# Shaping a minibinder for an IrrE-like domain

The target is an IrrE N-terminal-like domain-containing protein from Alphaproteobacteria, possibly represented here by just one domain.

Target sequence: MRETMMVAALARMPTSPRFPGETADSALEVIRRHQSAAPVDVGALARDLGINVYQDDLGRHVSGVLRRDEEIGGDSGYAIIVNSAHPPARKRFTVAHEIAHFVLHRGKAASGIEDDEFYRCLSNELEREANRYAAEILMPWPLVNRLQDDGKTELGTLSKALGVSKQALAIRLGLPYDQDWS

The starting binder has 66 residues: MKKYLVRIPDSKGKLHEVEATIEPLKGDPNTFIVSYNSPELNMEVLIKLSLDTDNAEDVVEYLRSQ

Modelled complex:
Amino acid sequence: MRETMMVAALARMPTSPRFPGETADSALEVIRRHQSAAPVDVGALARDLGINVYQDDLGRHVSGVLRRDEEIGGDSGYAIIVNSAHPPARKRFTVAHEIAHFVLHRGKAASGIEDDEFYRCLSNELEREANRYAAEILMPWPLVNRLQDDGKTELGTLSKALGVSKQALAIRLGLPYDQDWS
Amino acid sequence: MKKYLVRIPDSKGKLHEVEATIEPLKGDPNTFIVSYNSPELNMEVLIKLSLDTDNAEDVVEYLRSQ
Repeated sequence: MRETMMVAALARMPTSPRFPGETADSALEVIRRHQSAAPVDVGALARDLGINVYQDDLGRHVSGVLRRDEEIGGDSGYAIIVNSAHPPARKRFTVAHEIAHFVLHRGKAASGIEDDEFYRCLSNELEREANRYAAEILMPWPLVNRLQDDGKTELGTLSKALGVSKQALAIRLGLPYDQDWS
Repeated sequence: MKKYLVRIPDSKGKLHEVEATIEPLKGDPNTFIVSYNSPELNMEVLIKLSLDTDNAEDVVEYLRSQ
């Protein structure tokens, strides 16, 4: 399947994203407000959700963290710290991923409670959910479709316009992507 | 809100000239929150900078002198 995804995918919304606490309308409204132009400014989006986004060196094994922090947190009391050493597209995805945790998982991620086997399995599902939501933030179908209509029809140019990796975009589009490429 | 033209390094150490706001951190007058739009990241980002000063103009000079 080498052709562009079908037009029928253009207007499809994901089934109900979950928004813990407040109504889904308020968080979704903030997210959509920031998705009118590529690349999505996930820093400004986070700020409008009450989250301050920082860069810092987190070592080799940590991409980012979402934490409650009275000193540096935004209006919500939360901050995202993204690893300054990572490539730009990875940093952007990490920020979107942590926004997803804020919107969907805030009570669980903020507690920091160590898990047993049950919570370890639940944690994996939460991470998959956060990745799906991050893709919705960075690559909303209306924006993707508009960029393709504007002539950005190749994986490289479209991913660059969206500020995401080719792999992330390929997954979003349902395309095979050869991971042997670097 | 006043914006300053300053120089901020990216992940490779390359300096970018950006417009930034510089605000003292509440409760710590020697620490400043510098907010700018990162050309590398195409997004708004903050950095926390502690200097032996309580004056934002000194922070601007520091960032310009890099």

The site centres on a target strand running from Asn52 to Gln55. Around it lie a loop and helix spanning Pro39 to Arg47, another helix bearing Pro88, Lys91, Arg92 and Val95, and a loop carrying Glu71 and Ile72. The binder lays its fourth strand across this surface.

Every structure and binding outcome here is computed, not measured. Each trial makes one mutation in the best design so far, called the parent sequence.

## Trial 1: I47V

Binder Ile47, on the fourth strand, only grazes target Tyr54. Does I47V weaken or strengthen the predicted grip?

Result: Neither; it is essentially unchanged, and the parent sequence stays. Valine grazes Tyr54 too, so the methyl group removed probably contributes little.

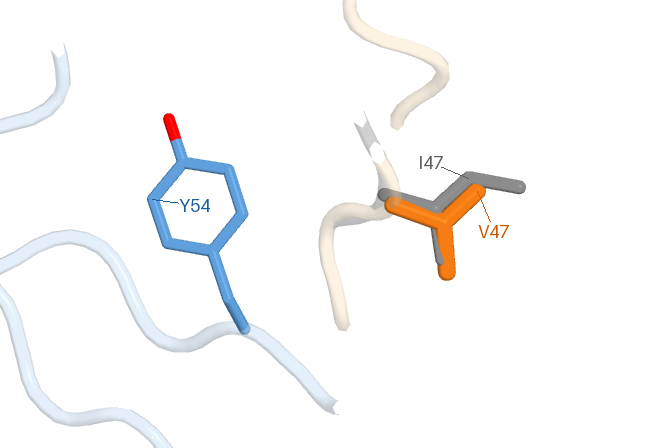
I47V beside target Tyr54, with the old side chain gray, the new one orange and target residues blue. Each close-up shows one of several predicted models, with close polar atoms joined by dashes; only those that persist from model to model count as bonds in the text.

## Trial 2: K48Y

Next along the strand, binder Lys48 lightly touches target Tyr54 and Ile72. If K48Y were built, would it be expected to outbind the parent sequence?

Result: Probably not; it would fall short. No reliable bound arrangement emerges. Lysine's flexibility or positive charge may matter more than its faint contacts suggest.

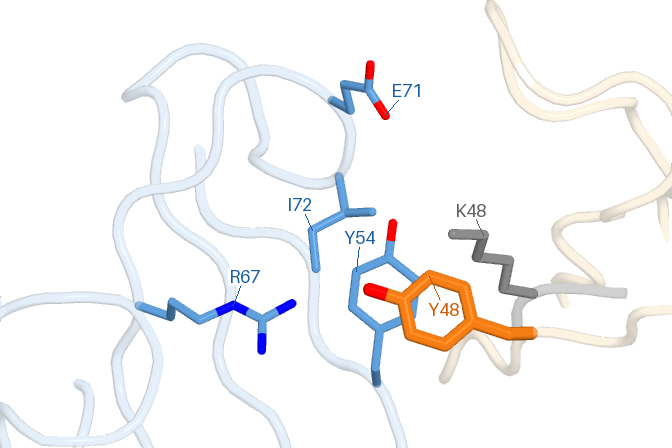
K48Y with target Tyr54, Arg67, Glu71 and Ile72.

## Trial 3: L46I

Binder Leu46 rests against target Asn52, Val53 and Tyr54, and its backbone hydrogen-bonds to that of Val53. How should L46I rank in predicted binding?

Result: Below the parent sequence, with its placement on the target uncertain. Isoleucine branches right beside the backbone, which may crowd the spot where the strands pair.

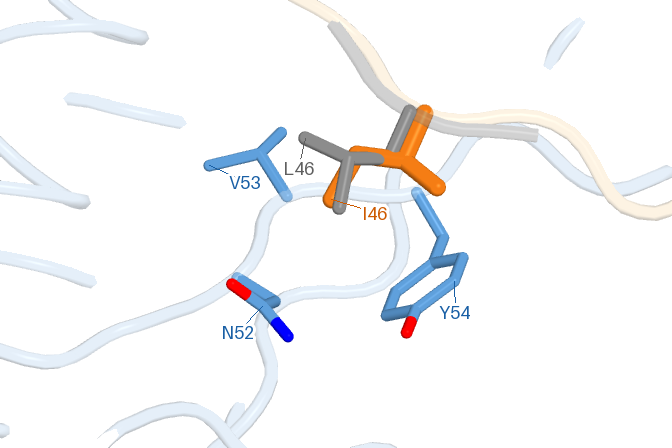
L46I with target Asn52, Val53 and Tyr54.

## Trial 4: M43H

Binder Met43, early in the fourth strand, nestles against target Asp41, Val42 and Val95. Is the modelled effect of M43H on affinity enhancing, neutral or detrimental?

Result: Detrimental. The variant finds no convincing position. A rigid, polar ring is probably a poor substitute for a pliable, nonpolar chain against these valines.

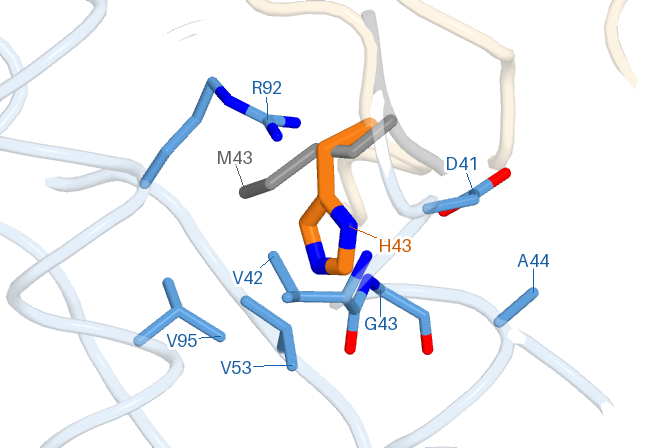
M43H, laid onto the earlier design's pose, among target residues including Asp41, Val42 and Val95.

## Trial 5: L46M

Binder Leu46 again offers its contacts with target Asn52, Val53 and Tyr54. Does L46M loosen or tighten the predicted grip?

Result: It tightens it greatly, and this variant becomes the parent sequence. Met46 lies against Asn52 and Tyr54, keeps the backbone bond to Val53 and adds one to target Gln55. Unlike leucine and isoleucine, methionine is unbranched, which may let the strands pair over a longer stretch.

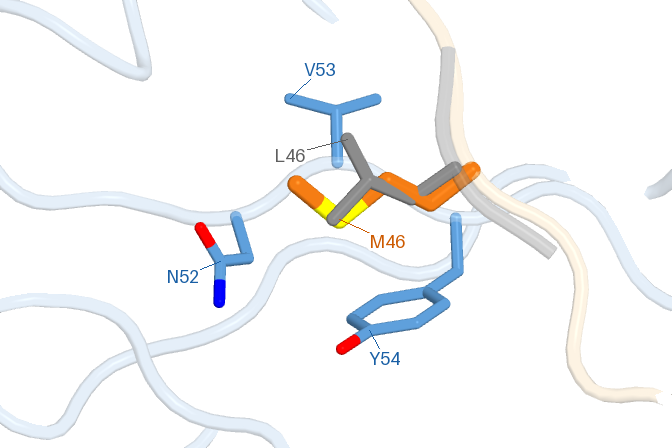
L46M with target Asn52, Val53 and Tyr54.

## Trial 6: K48F

With Met46 in place, binder Lys48 sits more fully against target Tyr54 and Ile72. Would K48F be expected to beat the parent sequence?

Result: Probably not; it would fall far short. No trustworthy complex is modelled. Phenylalanine lacks tyrosine's hydroxyl, so the trouble more likely lies in the ring they share or in losing lysine.

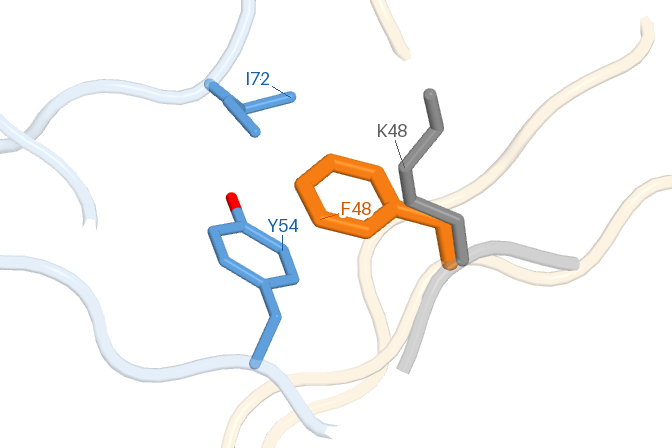
K48F, laid onto the earlier design's pose, with target Tyr54 and Ile72.

## Trial 7: K48E

K48E reverses the charge of the same binder lysine, beside target Tyr54 and Ile72. Where should it rank in predicted binding?

Result: Far below the parent sequence, again without a dependable pose. Since this replacement has no ring, bulk alone cannot explain the position. All three substitutes remove a long, positive side chain, which may suit the neighbourhood of target Glu71, although no salt bridge is seen.

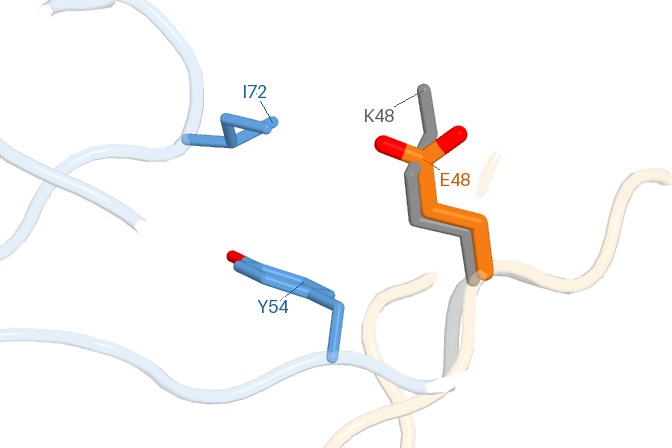
K48E with target Tyr54 and Ile72.

## Trial 8: E44Y

Binder Glu44, on the fourth strand, contacts target Gly43, Ala44 and Arg47, forming a salt bridge with the arginine. It makes a backbone hydrogen bond to target Asp41, whose like charge is close by. Is E44Y enhancing, neutral or detrimental to computed affinity?

Result: Neutral, so Glu44 stays. Tyrosine preserves the packing and the backbone bond. Losing the salt bridge may be offset by removing the repulsion from Asp41.

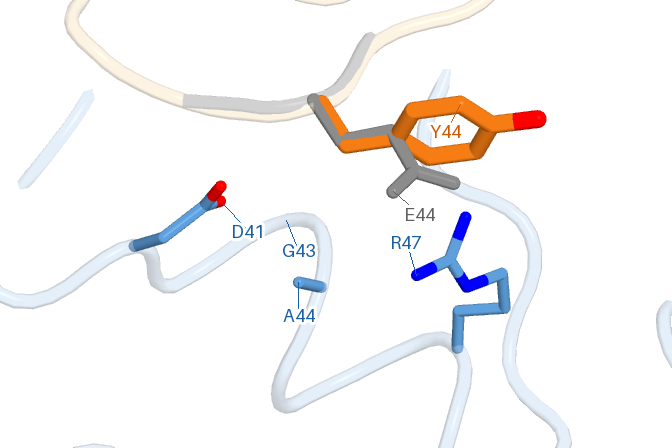
E44Y with target Asp41, Gly43, Ala44 and Arg47.

## Trial 9: E40I

In the loop before the fourth strand, binder Glu40 leans on target Pro88. Does E40I weaken or strengthen the predicted grip?

Result: It weakens it. Isoleucine still meets Pro88, so the contacts do not explain the loss. Glutamate may simply be better suited to a loop near positively charged target Lys91.

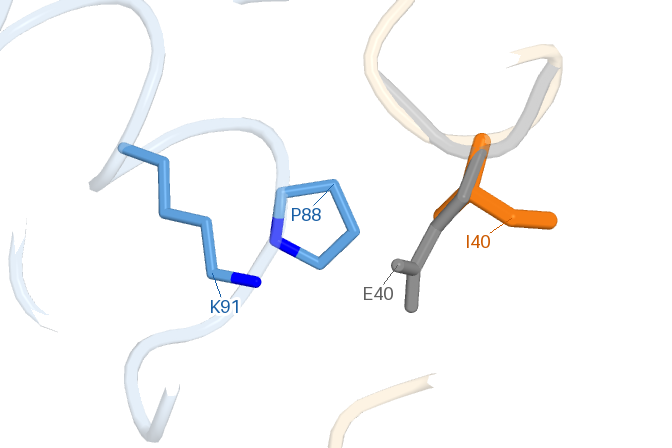
E40I with target Pro88 and Lys91.

## Trial 10: M43L

M43L swaps one nonpolar binder side chain for another where Met43 meets target Asp41, Val42 and Val95. Would it be expected to outdo the parent sequence?

Result: Probably not; it would trail by a wide margin. Its binding position is unresolved. Taken with histidine, this suggests that the site needs methionine's slender, flexible shape, and that hydrophobicity alone is insufficient.

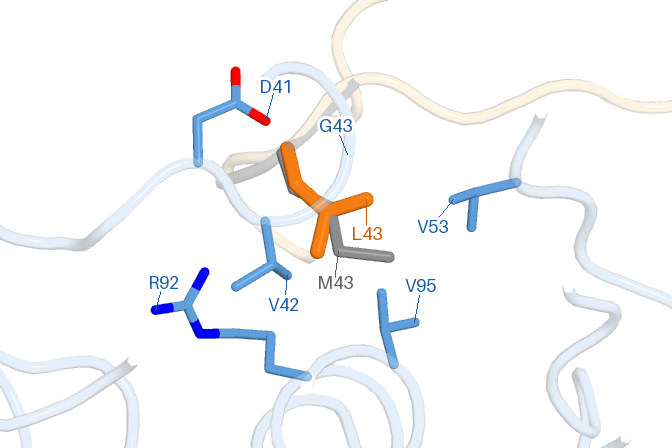
M43L, laid onto the earlier design's pose, among target residues including Asp41, Val42 and Val95.

## Trial 11: N37P

Binder Asn37, on the third strand, just brushes target Asp41. How should N37P rank in modelled binding?

Result: Far below the parent sequence, with no credible pose. Proline restricts the backbone and lacks an amide hydrogen, so it probably disrupts the binder's own sheet.

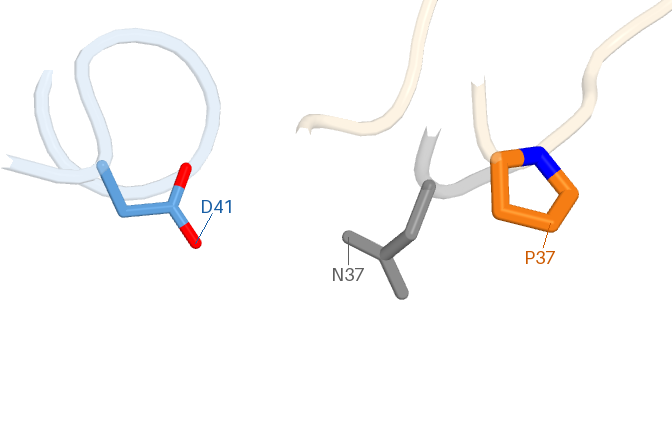
N37P with target Asp41.

## Trial 12: G27S

Binder Gly27 sits in a loop and has no lasting contact with the target. Is G27S enhancing, neutral or detrimental to predicted affinity?

Result: Enhancing, and Ser27 joins Met46 in the parent sequence. It hydrogen-bonds to target Glu71 through both backbone and side chain. A small hydroxyl donor suits a glutamate, and replacing glycine may also steady the loop.

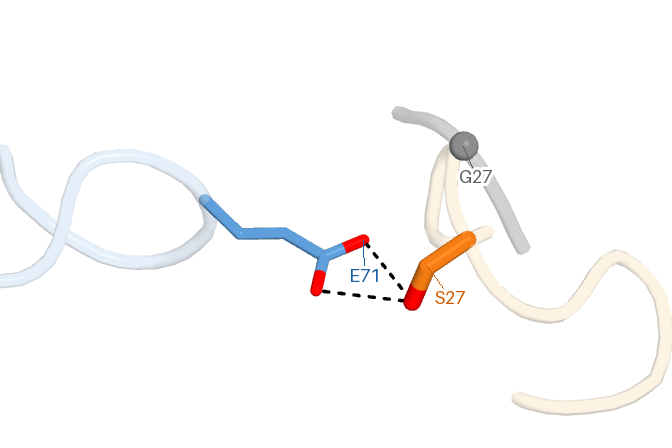
G27S with target Glu71.

## Trial 13: L25H

In the same loop, binder Leu25 lies against target Glu71. Does L25H tighten or loosen the computed grip?

Result: It loosens it sharply. Histidine still touches Glu71, but the backbone bond from binder Ser27 to that residue disappears. Leucine probably helps hold the loop where Ser27 can engage.

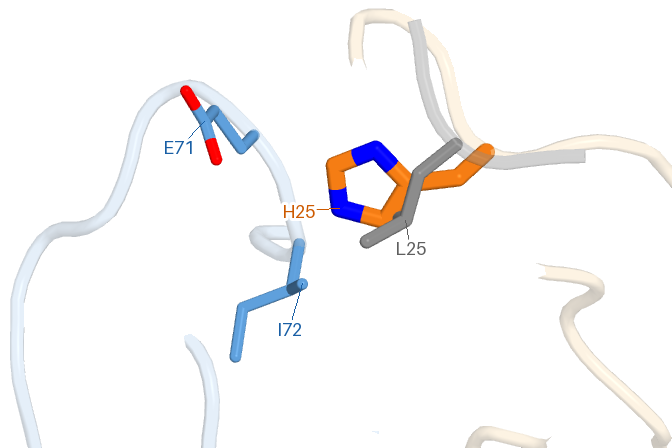
L25H with target Glu71 and Ile72.

## Trial 14: N37Y

Binder Asn37 is still only in light contact with target Asp41. Would N37Y be expected to bind better than the parent sequence?

Result: Most likely, yes, and Tyr37 is carried forward. Its larger side chain now packs against Asp41. Unlike proline, tyrosine is comfortable in a strand, so it plausibly fills a gap while preserving the sheet.

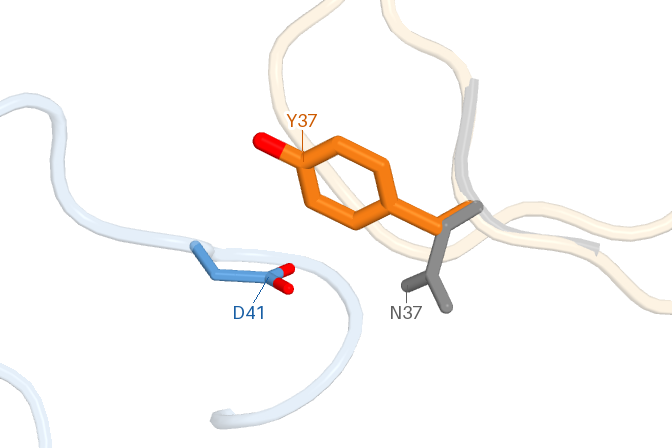
N37Y with target Asp41.

## Trial 15: K26Y

Binder Lys26, between Leu25 and Ser27, makes glancing contact with target Glu71. Where should K26Y rank in predicted binding?

Result: Far below the parent sequence. Tyrosine makes fuller contact with Glu71, so packing does not account for the drop. Losing a positive charge near target Glu70 and Glu71 is a possible cause.

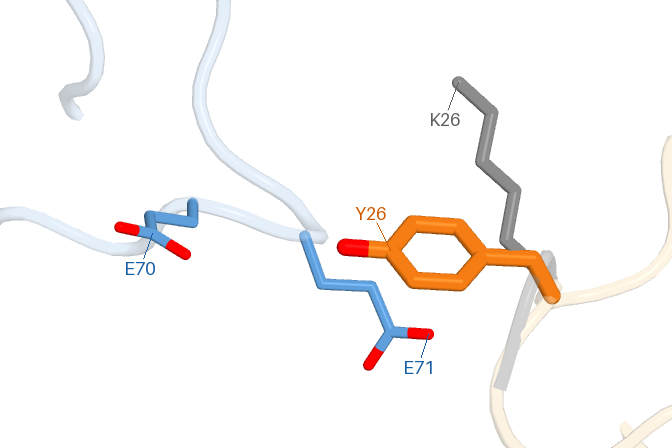
K26Y with target Glu70 and Glu71.

## What this target wants

The best design overall carries L46M, G27S and N37Y: MKKYLVRIPDSKGKLHEVEATIEPLKSDPNTFIVSYYSPELNMEVMIKLSLDTDNAEDVVEYLRSQ

It is predicted to bind far better than the starting design, and its interface is modelled with confidence.

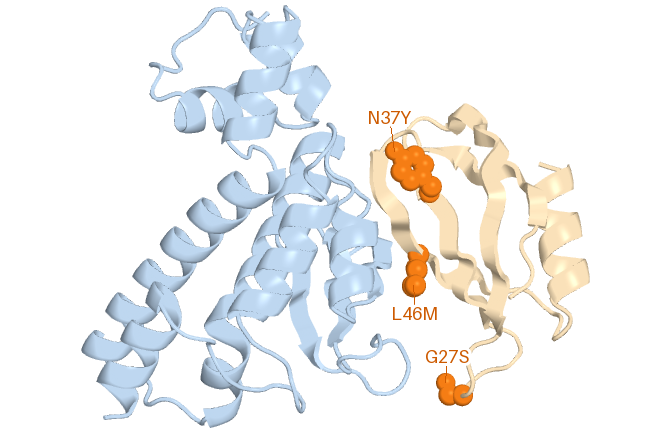
The whole final complex, with the target pale blue, the binder pale orange and side chains that differ from the start as orange spheres.

The predictions favor a fourth strand that pairs with target Val53 and Gln55, with unbranched methionine at binder positions 43 and 46 and lysine at 48. Binder positions 44 and 47 are more forgiving, accepting tyrosine and valine respectively. Binder Leu41 and Asn42 make backbone bonds to target Arg92, and Ile33 and Val45 contact target Tyr54, though these positions are untested.

Around that strand, the predictions favor binder Tyr37 against target Asp41, binder Glu40 by target Pro88, and a loop of Leu25, Lys26 and Ser27 facing target Glu71. They argue against proline at binder position 37, branched or ring-bearing replacements for Met43, isoleucine at 40 or 46, histidine at 25, and giving up the positive charge at 26 or 48.